# A minibinder against a Sel1 repeat protein

The starting design is a 92-residue, three-helix minibinder that lays its second helix across the target, a Sel1 repeat family protein from Pseudomonadota.

Target: MGQLDHKYISERMAAAEAGKADALYDLGLLYATGQGVDIDLVEAHKWFNLASVRGIRRALIDRAELARDMSPAEVAEAQRQAREWLSCH

Starting design: SEEARIATISAGIAGLKALIKEDMALARKLEREGKEGTHEYLRTLLRILFYLILLRNRHKERGLPEDKQGIKEAEAAMKKRIPMVKKAAALQ

Backbone model:
Amino acid sequence: MGQLDHKYISERMAAAEAGKADALYDLGLLYATGQGVDIDLVEAHKWFNLASVRGIRRALIDRAELARDMSPAEVAEAQRQAREWLSCH
Amino acid sequence: SEEARIATISAGIAGLKALIKEDMALARKLEREGKEGTHEYLRTLLRILFYLILLRNRHKERGLPEDKQGIKEAEAAMKKRIPMVKKAAALQ
Repeated sequence: MGQLDHKYISERMAAAEAGKADALYDLGLLYATGQGVDIDLVEAHKWFNLASVRGIRRALIDRAELARDMSPAEVAEAQRQAREWLSCH
Repeated sequence: SEEARIATISAGIAGLKALIKEDMALARKLEREGKEGTHEYLRTLLRILFYLILLRNRHKERGLPEDKQGIKEAEAAMKKRIPMVKKAAALQ
């Protein structure tokens, strides 16, 4: 992971804060694959959830597939974080 | 039952393989169109890597070591490609 990976993730985070649905989905993929960040299934599930709320239908499939590798506690935490994000945005 | 569990895992493997095939075709299409510097192309590569990771996990659940080696090679190829493409997209 280099300086450039940090820059890309920061830009996607800014776009996600601005409500760009594709950026929410991209964050899900980055956390699910560990590209530029450490793998974090809770973050990935949260961002796929938010992307699906904003109309990215593929995110529904990806969230469901990811959840198969998560504990119920991890899924519940990801859902809580998604609700919290939506309440602040 | 063990038979039902294996059948469910096998159906999931087939579905992931179909998704990978679709995204590989999309990646090739985007390459032909000169769109390697776009978020869409990077997203497609990241999605292929994601599905490869899932596929590896499903083969582990089912106990299929032969498919594991091909998956590892495909993962490695994506992990090499993605940083190069991510750099290009960040410069846009």

The binder's Leu46 and Phe50 cover a largely nonpolar patch around target Leu29 and Phe48. On either side, binder Arg43 pairs with target Asp26 and binder Arg58 with target Asp69, while helix 3 reaches target Leu4, Tyr8 and Gln35. All structures and binding outcomes here are computed, not measured.

Each design makes three edits to the template, the best design so far. Residues belong to the binder unless marked as the target's.

## The middle and far end of helix 2

Q: With tryptophan in place of Arg47, aspartate in place of Arg58 and leucine in place of Ile82, is binding predicted to be less or more avid?

A: Far less avid. Trp47 keeps arginine's packing and hydrogen-bonds to target Tyr25, while Leu82 leaves target Gln35. Asp58 pairs with target Arg68 but gives up the salt bridge to target Asp69. A negative charge may suit this mostly acidic stretch poorly.

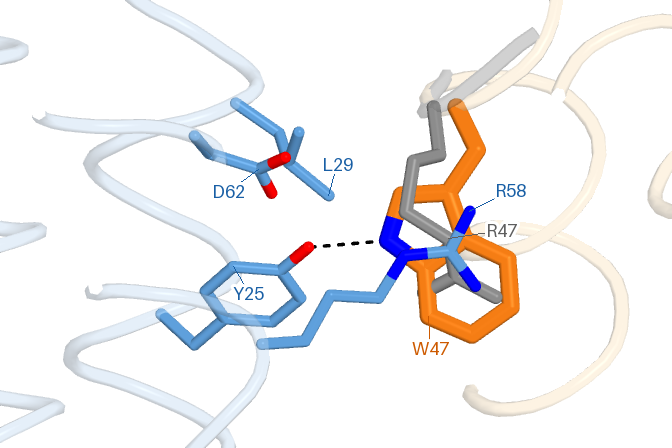
Tryptophan in place of Arg47 near target Tyr25, Leu29 and Arg58, with the old side chain gray, the new one orange and target residues blue. Only one of the repeated predictions is pictured each time, with dashes for its possible hydrogen bonds; some don't hold up in repeat predictions, and the text doesn't count them.

Q: Do tyrosine in place of Arg47, arginine in place of Lys79 and glutamine in place of Lys86 improve predicted binding?

A: No, it is about the same. Tyr47 keeps the packing and hydrogen-bonds to target Tyr25, and Arg79 bonds to the backbone of target Thr33. Gln86 loses a salt bridge to target Asp5, so gains and losses may cancel.

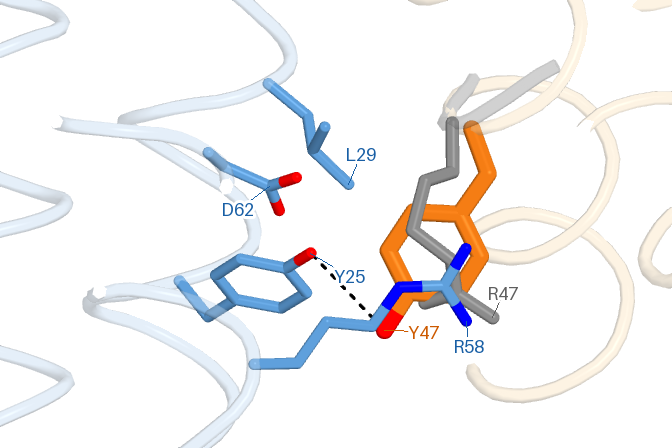
Tyrosine in place of Arg47, beside target Tyr25, Leu29 and Arg58.

Q: Does a design with lysine in place of Leu49, phenylalanine in place of Leu54 and proline in place of Arg58 lose predicted affinity?

A: Yes, affinity is lost, and the binder shifts. Lys49 no longer touches target Gln35, and Phe54 trades target Glu65 for Leu66 and Asp69. Pro58 makes no lasting contact and, lacking a backbone amide hydrogen, may disturb the helix.

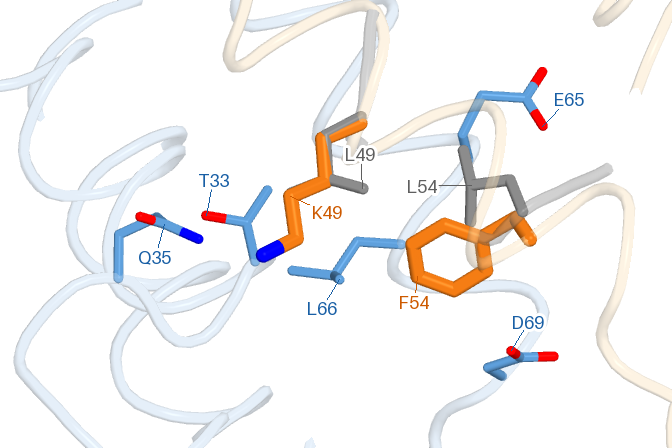
Lysine in place of Leu49 and phenylalanine in place of Leu54, with target Thr33, Gln35, Glu65 and Leu66.

Q: What happens to predicted affinity with methionine in place of Leu42, arginine in place of Phe50 and leucine in place of Arg58?

A: It falls. Met42 still rests on target Tyr8. Arg50 gains a salt bridge to target Asp62 but leaves target Leu29 and Leu66, and Leu58 cannot pair with target Asp69. Putting a charge in the nonpolar patch is plausibly costly.

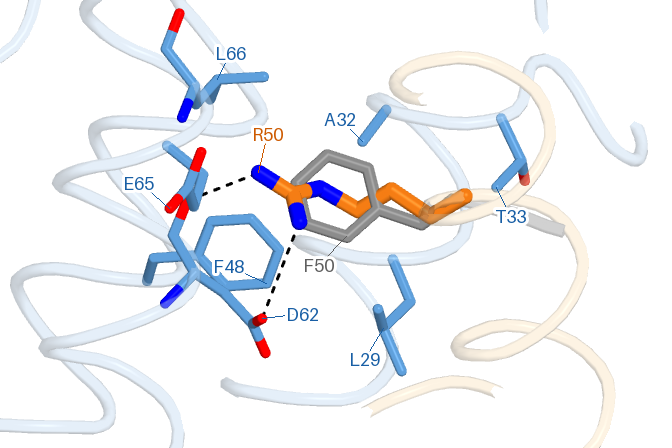
Arginine in place of Phe50, among target Leu29, Phe48, Asp62 and Leu66.

Q: Is a design with proline in place of Phe50 and tyrosine in place of both Leu54 and Glu61 predicted to be a better binder?

A: No, a far poorer one, with a shifted pose. Pro50 abandons the ring's contacts, touches only target Thr33 and probably strains the helix. Tyr54 hydrogen-bonds to target Asp62 as Tyr51 loses that bond, and Tyr61 forfeits the salt bridge to target Arg68.

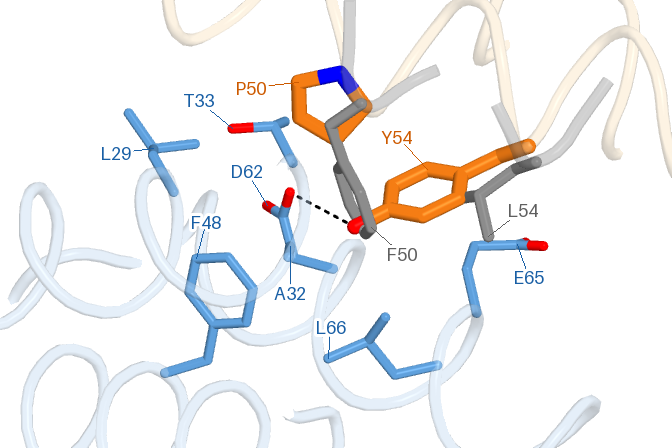
Proline in place of Phe50 and tyrosine in place of Leu54, with target Thr33, Phe48 and Asp62.

## The central patch and its polar rim

Q: With tyrosine in place of Asp23, glutamate in place of Leu46 and serine in place of Ala89, is predicted binding less or more avid?

A: About equally avid. Tyr23 loses the salt bridge to target Arg58, and Ser89 loses a faint touch on target Tyr8. Glu46 leaves target Leu30 but still lies against target Leu29 and hydrogen-bonds to target Thr33, which may compensate.

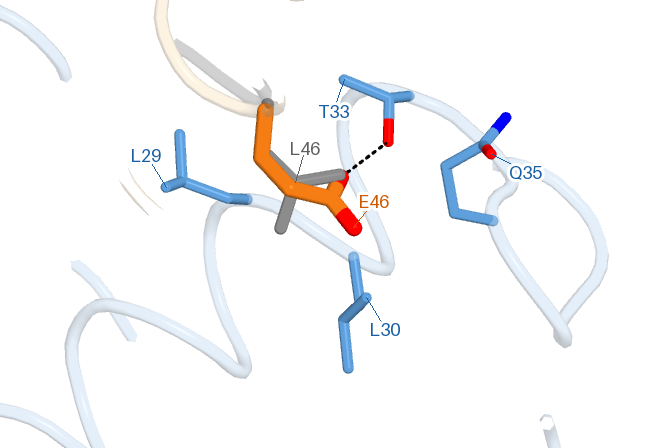
Glutamate in place of Leu46, near target Leu29, Leu30, Thr33 and Gln35.

Q: Do tyrosine in place of Arg47, aspartate in place of Leu49 and tryptophan in place of Lys87 improve predicted binding?

A: No, they weaken it, and the pose moves. Tyr47 packs much as arginine does. Asp49 swaps packing on target Gln35 for a hydrogen bond, and Trp87 loses target Leu4. Since Tyr47 is tolerated in an earlier design, suspicion falls on the other two edits.

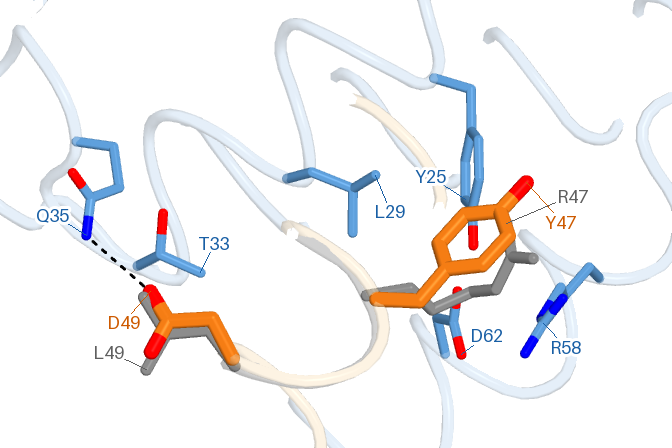
Tyrosine in place of Arg47 and aspartate in place of Leu49, with target Tyr25, Thr33 and Gln35.

Q: Does a design with histidine in place of Asn57, methionine in place of Arg58 and serine in place of Lys87 lose predicted affinity?

A: No, affinity is roughly preserved. His57 keeps the hydrogen bond to target Asp69, while Ser87 only grazes target Leu4. Met58 loses the salt bridge but still lies along target Arg68, suggesting that a long, flexible chain can stand in for arginine.

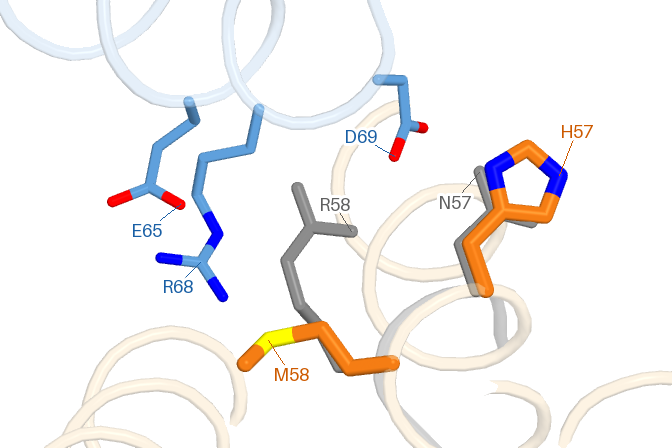
Histidine in place of Asn57 and methionine in place of Arg58, near target Glu65, Arg68 and Asp69.

Q: What happens to predicted affinity with methionine in place of Arg43, asparagine in place of Arg47 and aspartate in place of Arg58?

A: It falls steeply, and the binder repositions. Met43 packs on target Leu29 and Leu30 but loses the salt bridge to target Asp26. Asn47 hydrogen-bonds to target Tyr25 and Arg58. Asp58 again pairs with target Arg68, but sits near target Glu65, which probably repels it.

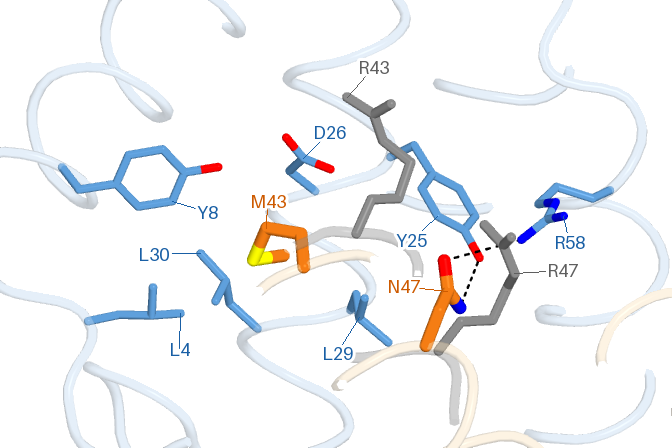
Methionine in place of Arg43 and asparagine in place of Arg47, with target Tyr25, Asp26, Leu29 and Arg58.

Q: Is a design with histidine in place of Arg47, glutamine in place of Leu49 and methionine in place of Phe50 predicted to be a better binder?

A: No, a poorer one. His47 hydrogen-bonds to target Tyr25, Arg58 and Asp62, but Met50 falls short of target Leu66, and both Gln49 and Ile53 lose target Thr33. The new polar bonds apparently cannot repay the lost packing.

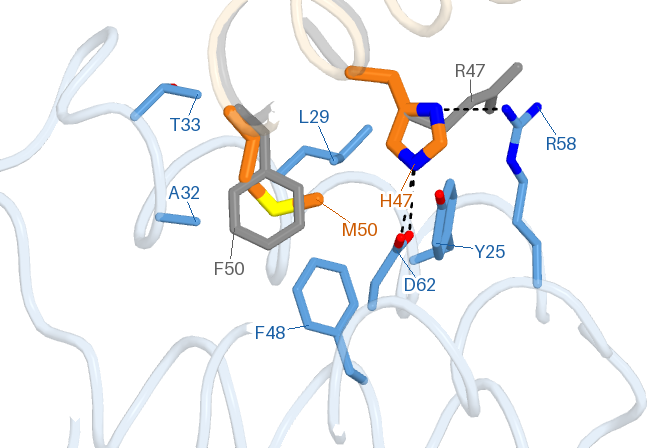
Histidine in place of Arg47 and methionine in place of Phe50, with target Tyr25, Leu29, Phe48 and Asp62.

## Along helix 2, from target Arg12 to Asp69

Q: With lysine in place of His39, arginine in place of Lys72 and glutamate in place of Ala77, is predicted binding less or more avid?

A: About equally avid. Lys39 gives up histidine's hydrogen bond to target Tyr8 and rests on target Arg12 despite their like charges, so that bond seems dispensable. Positions 72 and 77 stay off the interface.

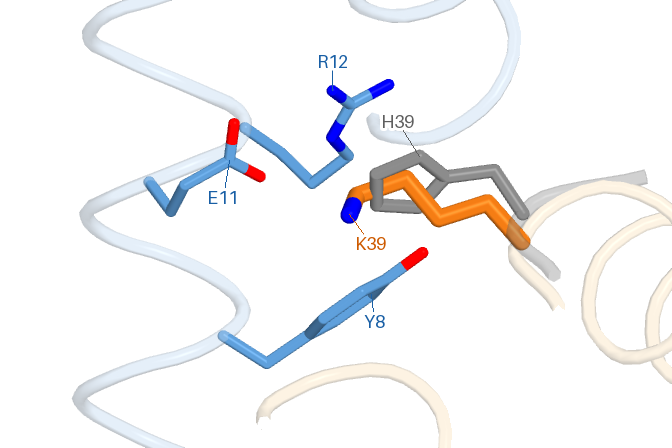
Lysine in place of His39, near target Tyr8, Glu11 and Arg12.

Q: Do leucine in place of Phe50, alanine in place of Glu61 and leucine in place of Lys87 improve predicted binding?

A: No, it is about level. Leu50 keeps only target Phe48 and Asp62, and Ala61 loses the salt bridge to target Arg68. Leu87 moves from target Leu4 to Gln3 and Tyr8. The contacts do not readily explain why these losses cost so little.

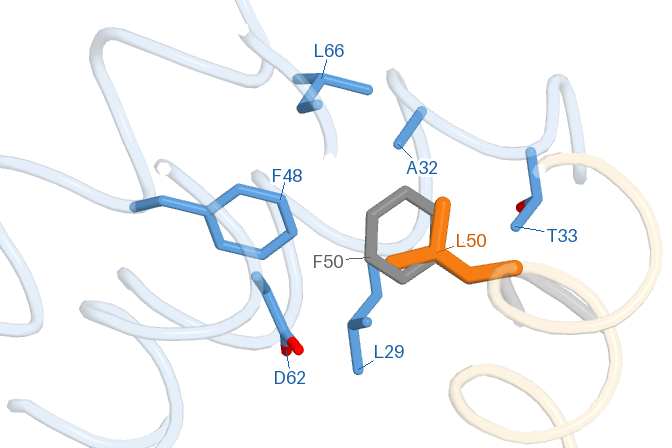
Leucine in place of Phe50, among target Leu29, Phe48, Asp62 and Leu66.

Q: Does a design with tryptophan in place of Arg43, glutamate in place of Leu54 and tyrosine in place of Asn57 lose predicted affinity?

A: No, it is largely preserved. Trp43 replaces the salt bridge to target Asp26 with a hydrogen bond and adds packing on target Leu29. This may offset Glu54 leaving target Glu65 for the like-charged Asp69, and Tyr57 touching that aspartate without a hydrogen bond.

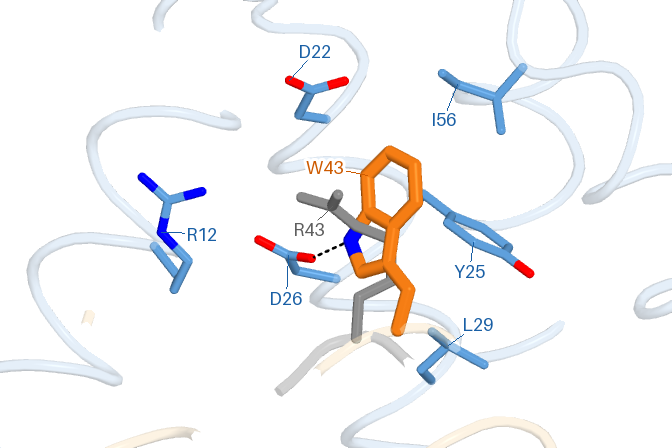
Tryptophan in place of Arg43, beside target Asp22, Tyr25, Asp26 and Leu29.

Q: What happens to predicted affinity with lysine in place of His39, methionine in place of Ile53 and glutamine in place of Asn57?

A: It rises, and this design becomes the template. Lys39 again leaves target Tyr8 and rests on target Arg12. Met53 keeps target Thr33, Gln57 loses the hydrogen bond to target Asp69, and Ile6 newly meets target Ile61. These contacts offer no clear explanation. Lys39 brings no gain in its earlier design, which hints at a role for the other edits.

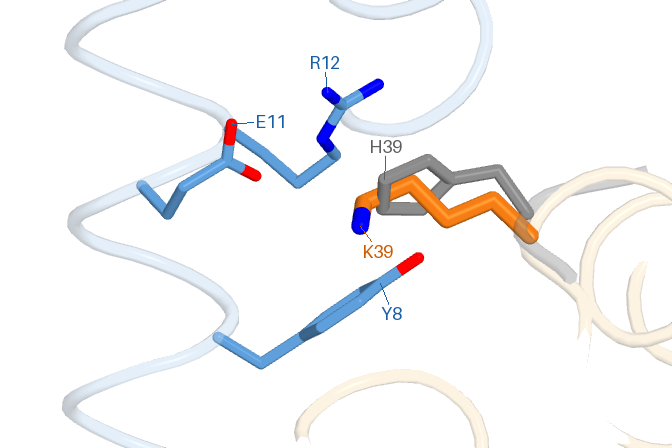
Lysine in place of His39, with target Tyr8, Glu11 and Arg12.

## The outer edges and the flanking helices

Q: Is a design with glutamine in place of Leu19 and histidine in place of both Arg58 and Lys86 predicted to be a better binder than this template?

A: No, a poorer one. Gln19 gains a hydrogen bond to target Arg58. However, His58 loses the template's salt bridges to target Glu65 and Asp69, and His86 merely packs against target Asp5 where lysine pairs with it. Removing both positive charges may account for the decline.

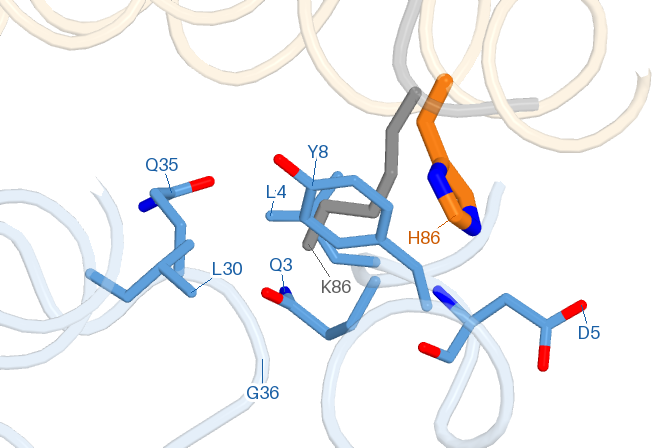
Histidine in place of Lys86, near target Leu4, Asp5, Tyr8 and Gln35.

Q: With asparagine in place of Leu42, serine in place of Leu54 and asparagine in place of Arg58, is predicted binding less or more avid?

A: Less avid. Asn42 and Ser54 still touch target Tyr8 and Glu65, respectively, but offer less nonpolar surface. Asn58 loses both salt bridges and seems too short to lie along target Arg68. The binder shifts, and Phe50 leaves target Leu29.

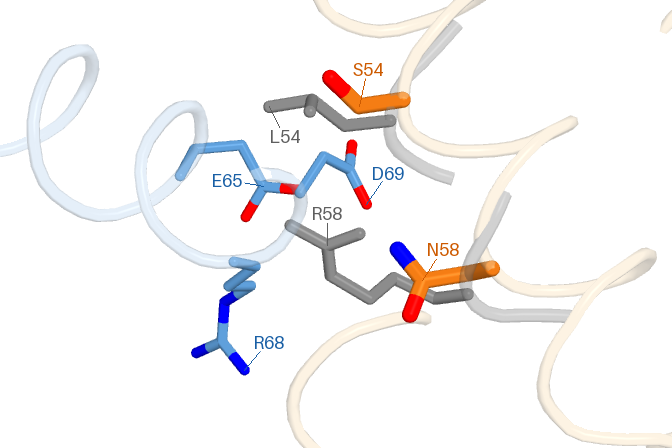
Serine in place of Leu54 and asparagine in place of Arg58, near target Glu65, Arg68 and Asp69.

Q: Do arginine in place of Glu3, asparagine in place of Arg47 and aspartate in place of Glu61 improve predicted binding?

A: No, it barely changes. Arg3 loses contact with target Arg57, and Asp61 stays near target Asp69. Asn47 leaves target Arg58 but keeps target Tyr25 and Leu29. Its tolerance here suggests that Met43 or Asp58 lies behind the earlier steep fall.

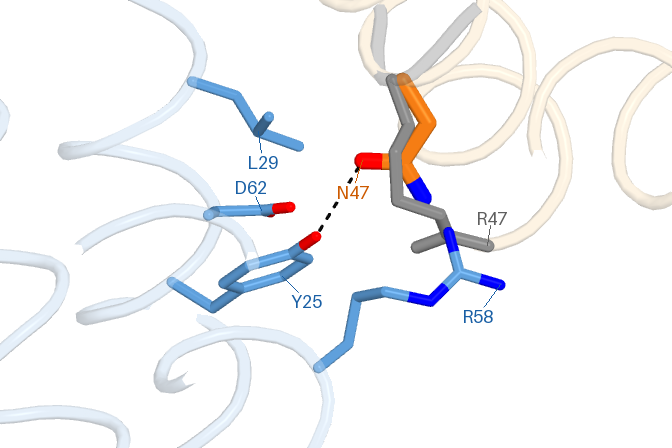
Asparagine in place of Arg47, beside target Tyr25, Leu29 and Arg58.

Q: Does a design with lysine in place of Leu19, phenylalanine in place of Ala89 and lysine in place of Ala90 lose predicted affinity?

A: No, it gains affinity and becomes the template. Lys19, like leucine, only brushes target Ile61. Where the alanines make little contact, Phe89 packs on target Tyr8, Leu30 and Gln35, and Lys90 on target Met1 and Leu4. The larger side chains plausibly give helix 3 a firmer hold, though neither is tested alone.

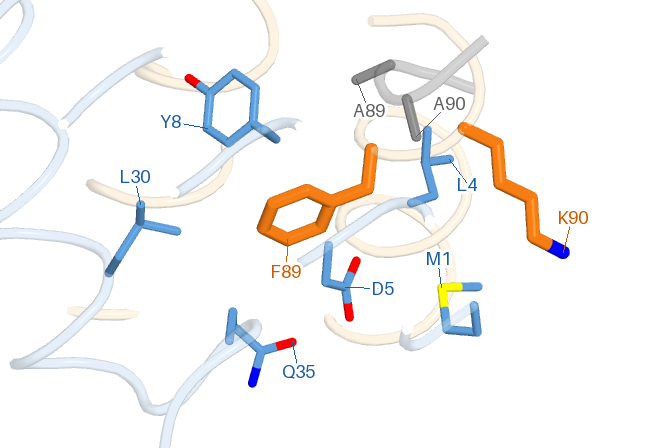
Phenylalanine in place of Ala89 and lysine in place of Ala90, with the old binder overlaid on the new pose beside target Met1, Leu4, Tyr8, Leu30 and Gln35.

## What the target wants from a binder

This last design is the best overall, predicted to bind far better than the start, with a confidently modelled interface. It carries Lys39, Met53 and Gln57 from one step, and Lys19, Phe89 and Lys90 from the other.

Final design: SEEARIATISAGIAGLKAKIKEDMALARKLEREGKEGTKEYLRTLLRILFYLMLLRQRHKERGLPEDKQGIKEAEAAMKKRIPMVKKAFKLQ

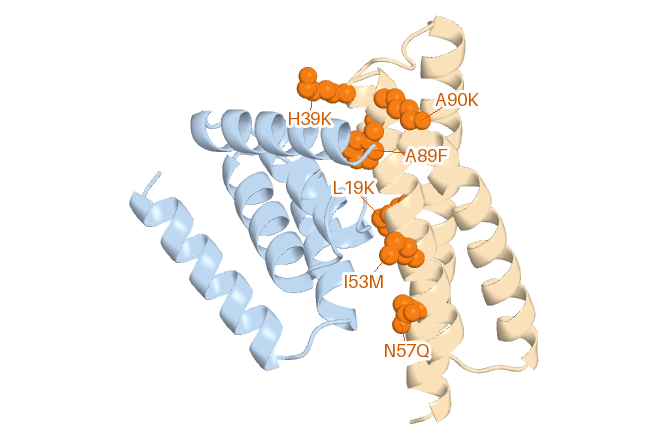
The whole final complex, with the target pale blue, the binder pale orange and side chains that differ from the start as orange spheres.

The predictions favor a nonpolar center on helix 2: phenylalanine at 50 over target Leu29 and Phe48, with leucine tolerated, and leucine at 49 against target Thr33 and Gln35. At the rim, they favor a side chain at 43 that can bond to target Asp26 and a long one at 58, such as arginine reaching target Asp69. Positions 47 and 57 accept varied chemistry. On helix 3, they favor an aromatic ring at 89 together with a long chain at 90, covering target Leu4, Tyr8 and Leu30.

They disfavor aspartate at 58, proline within helix 2, arginine at 50, and polar or charged residues at 49. Because edits always come in groups, each preference remains an inference.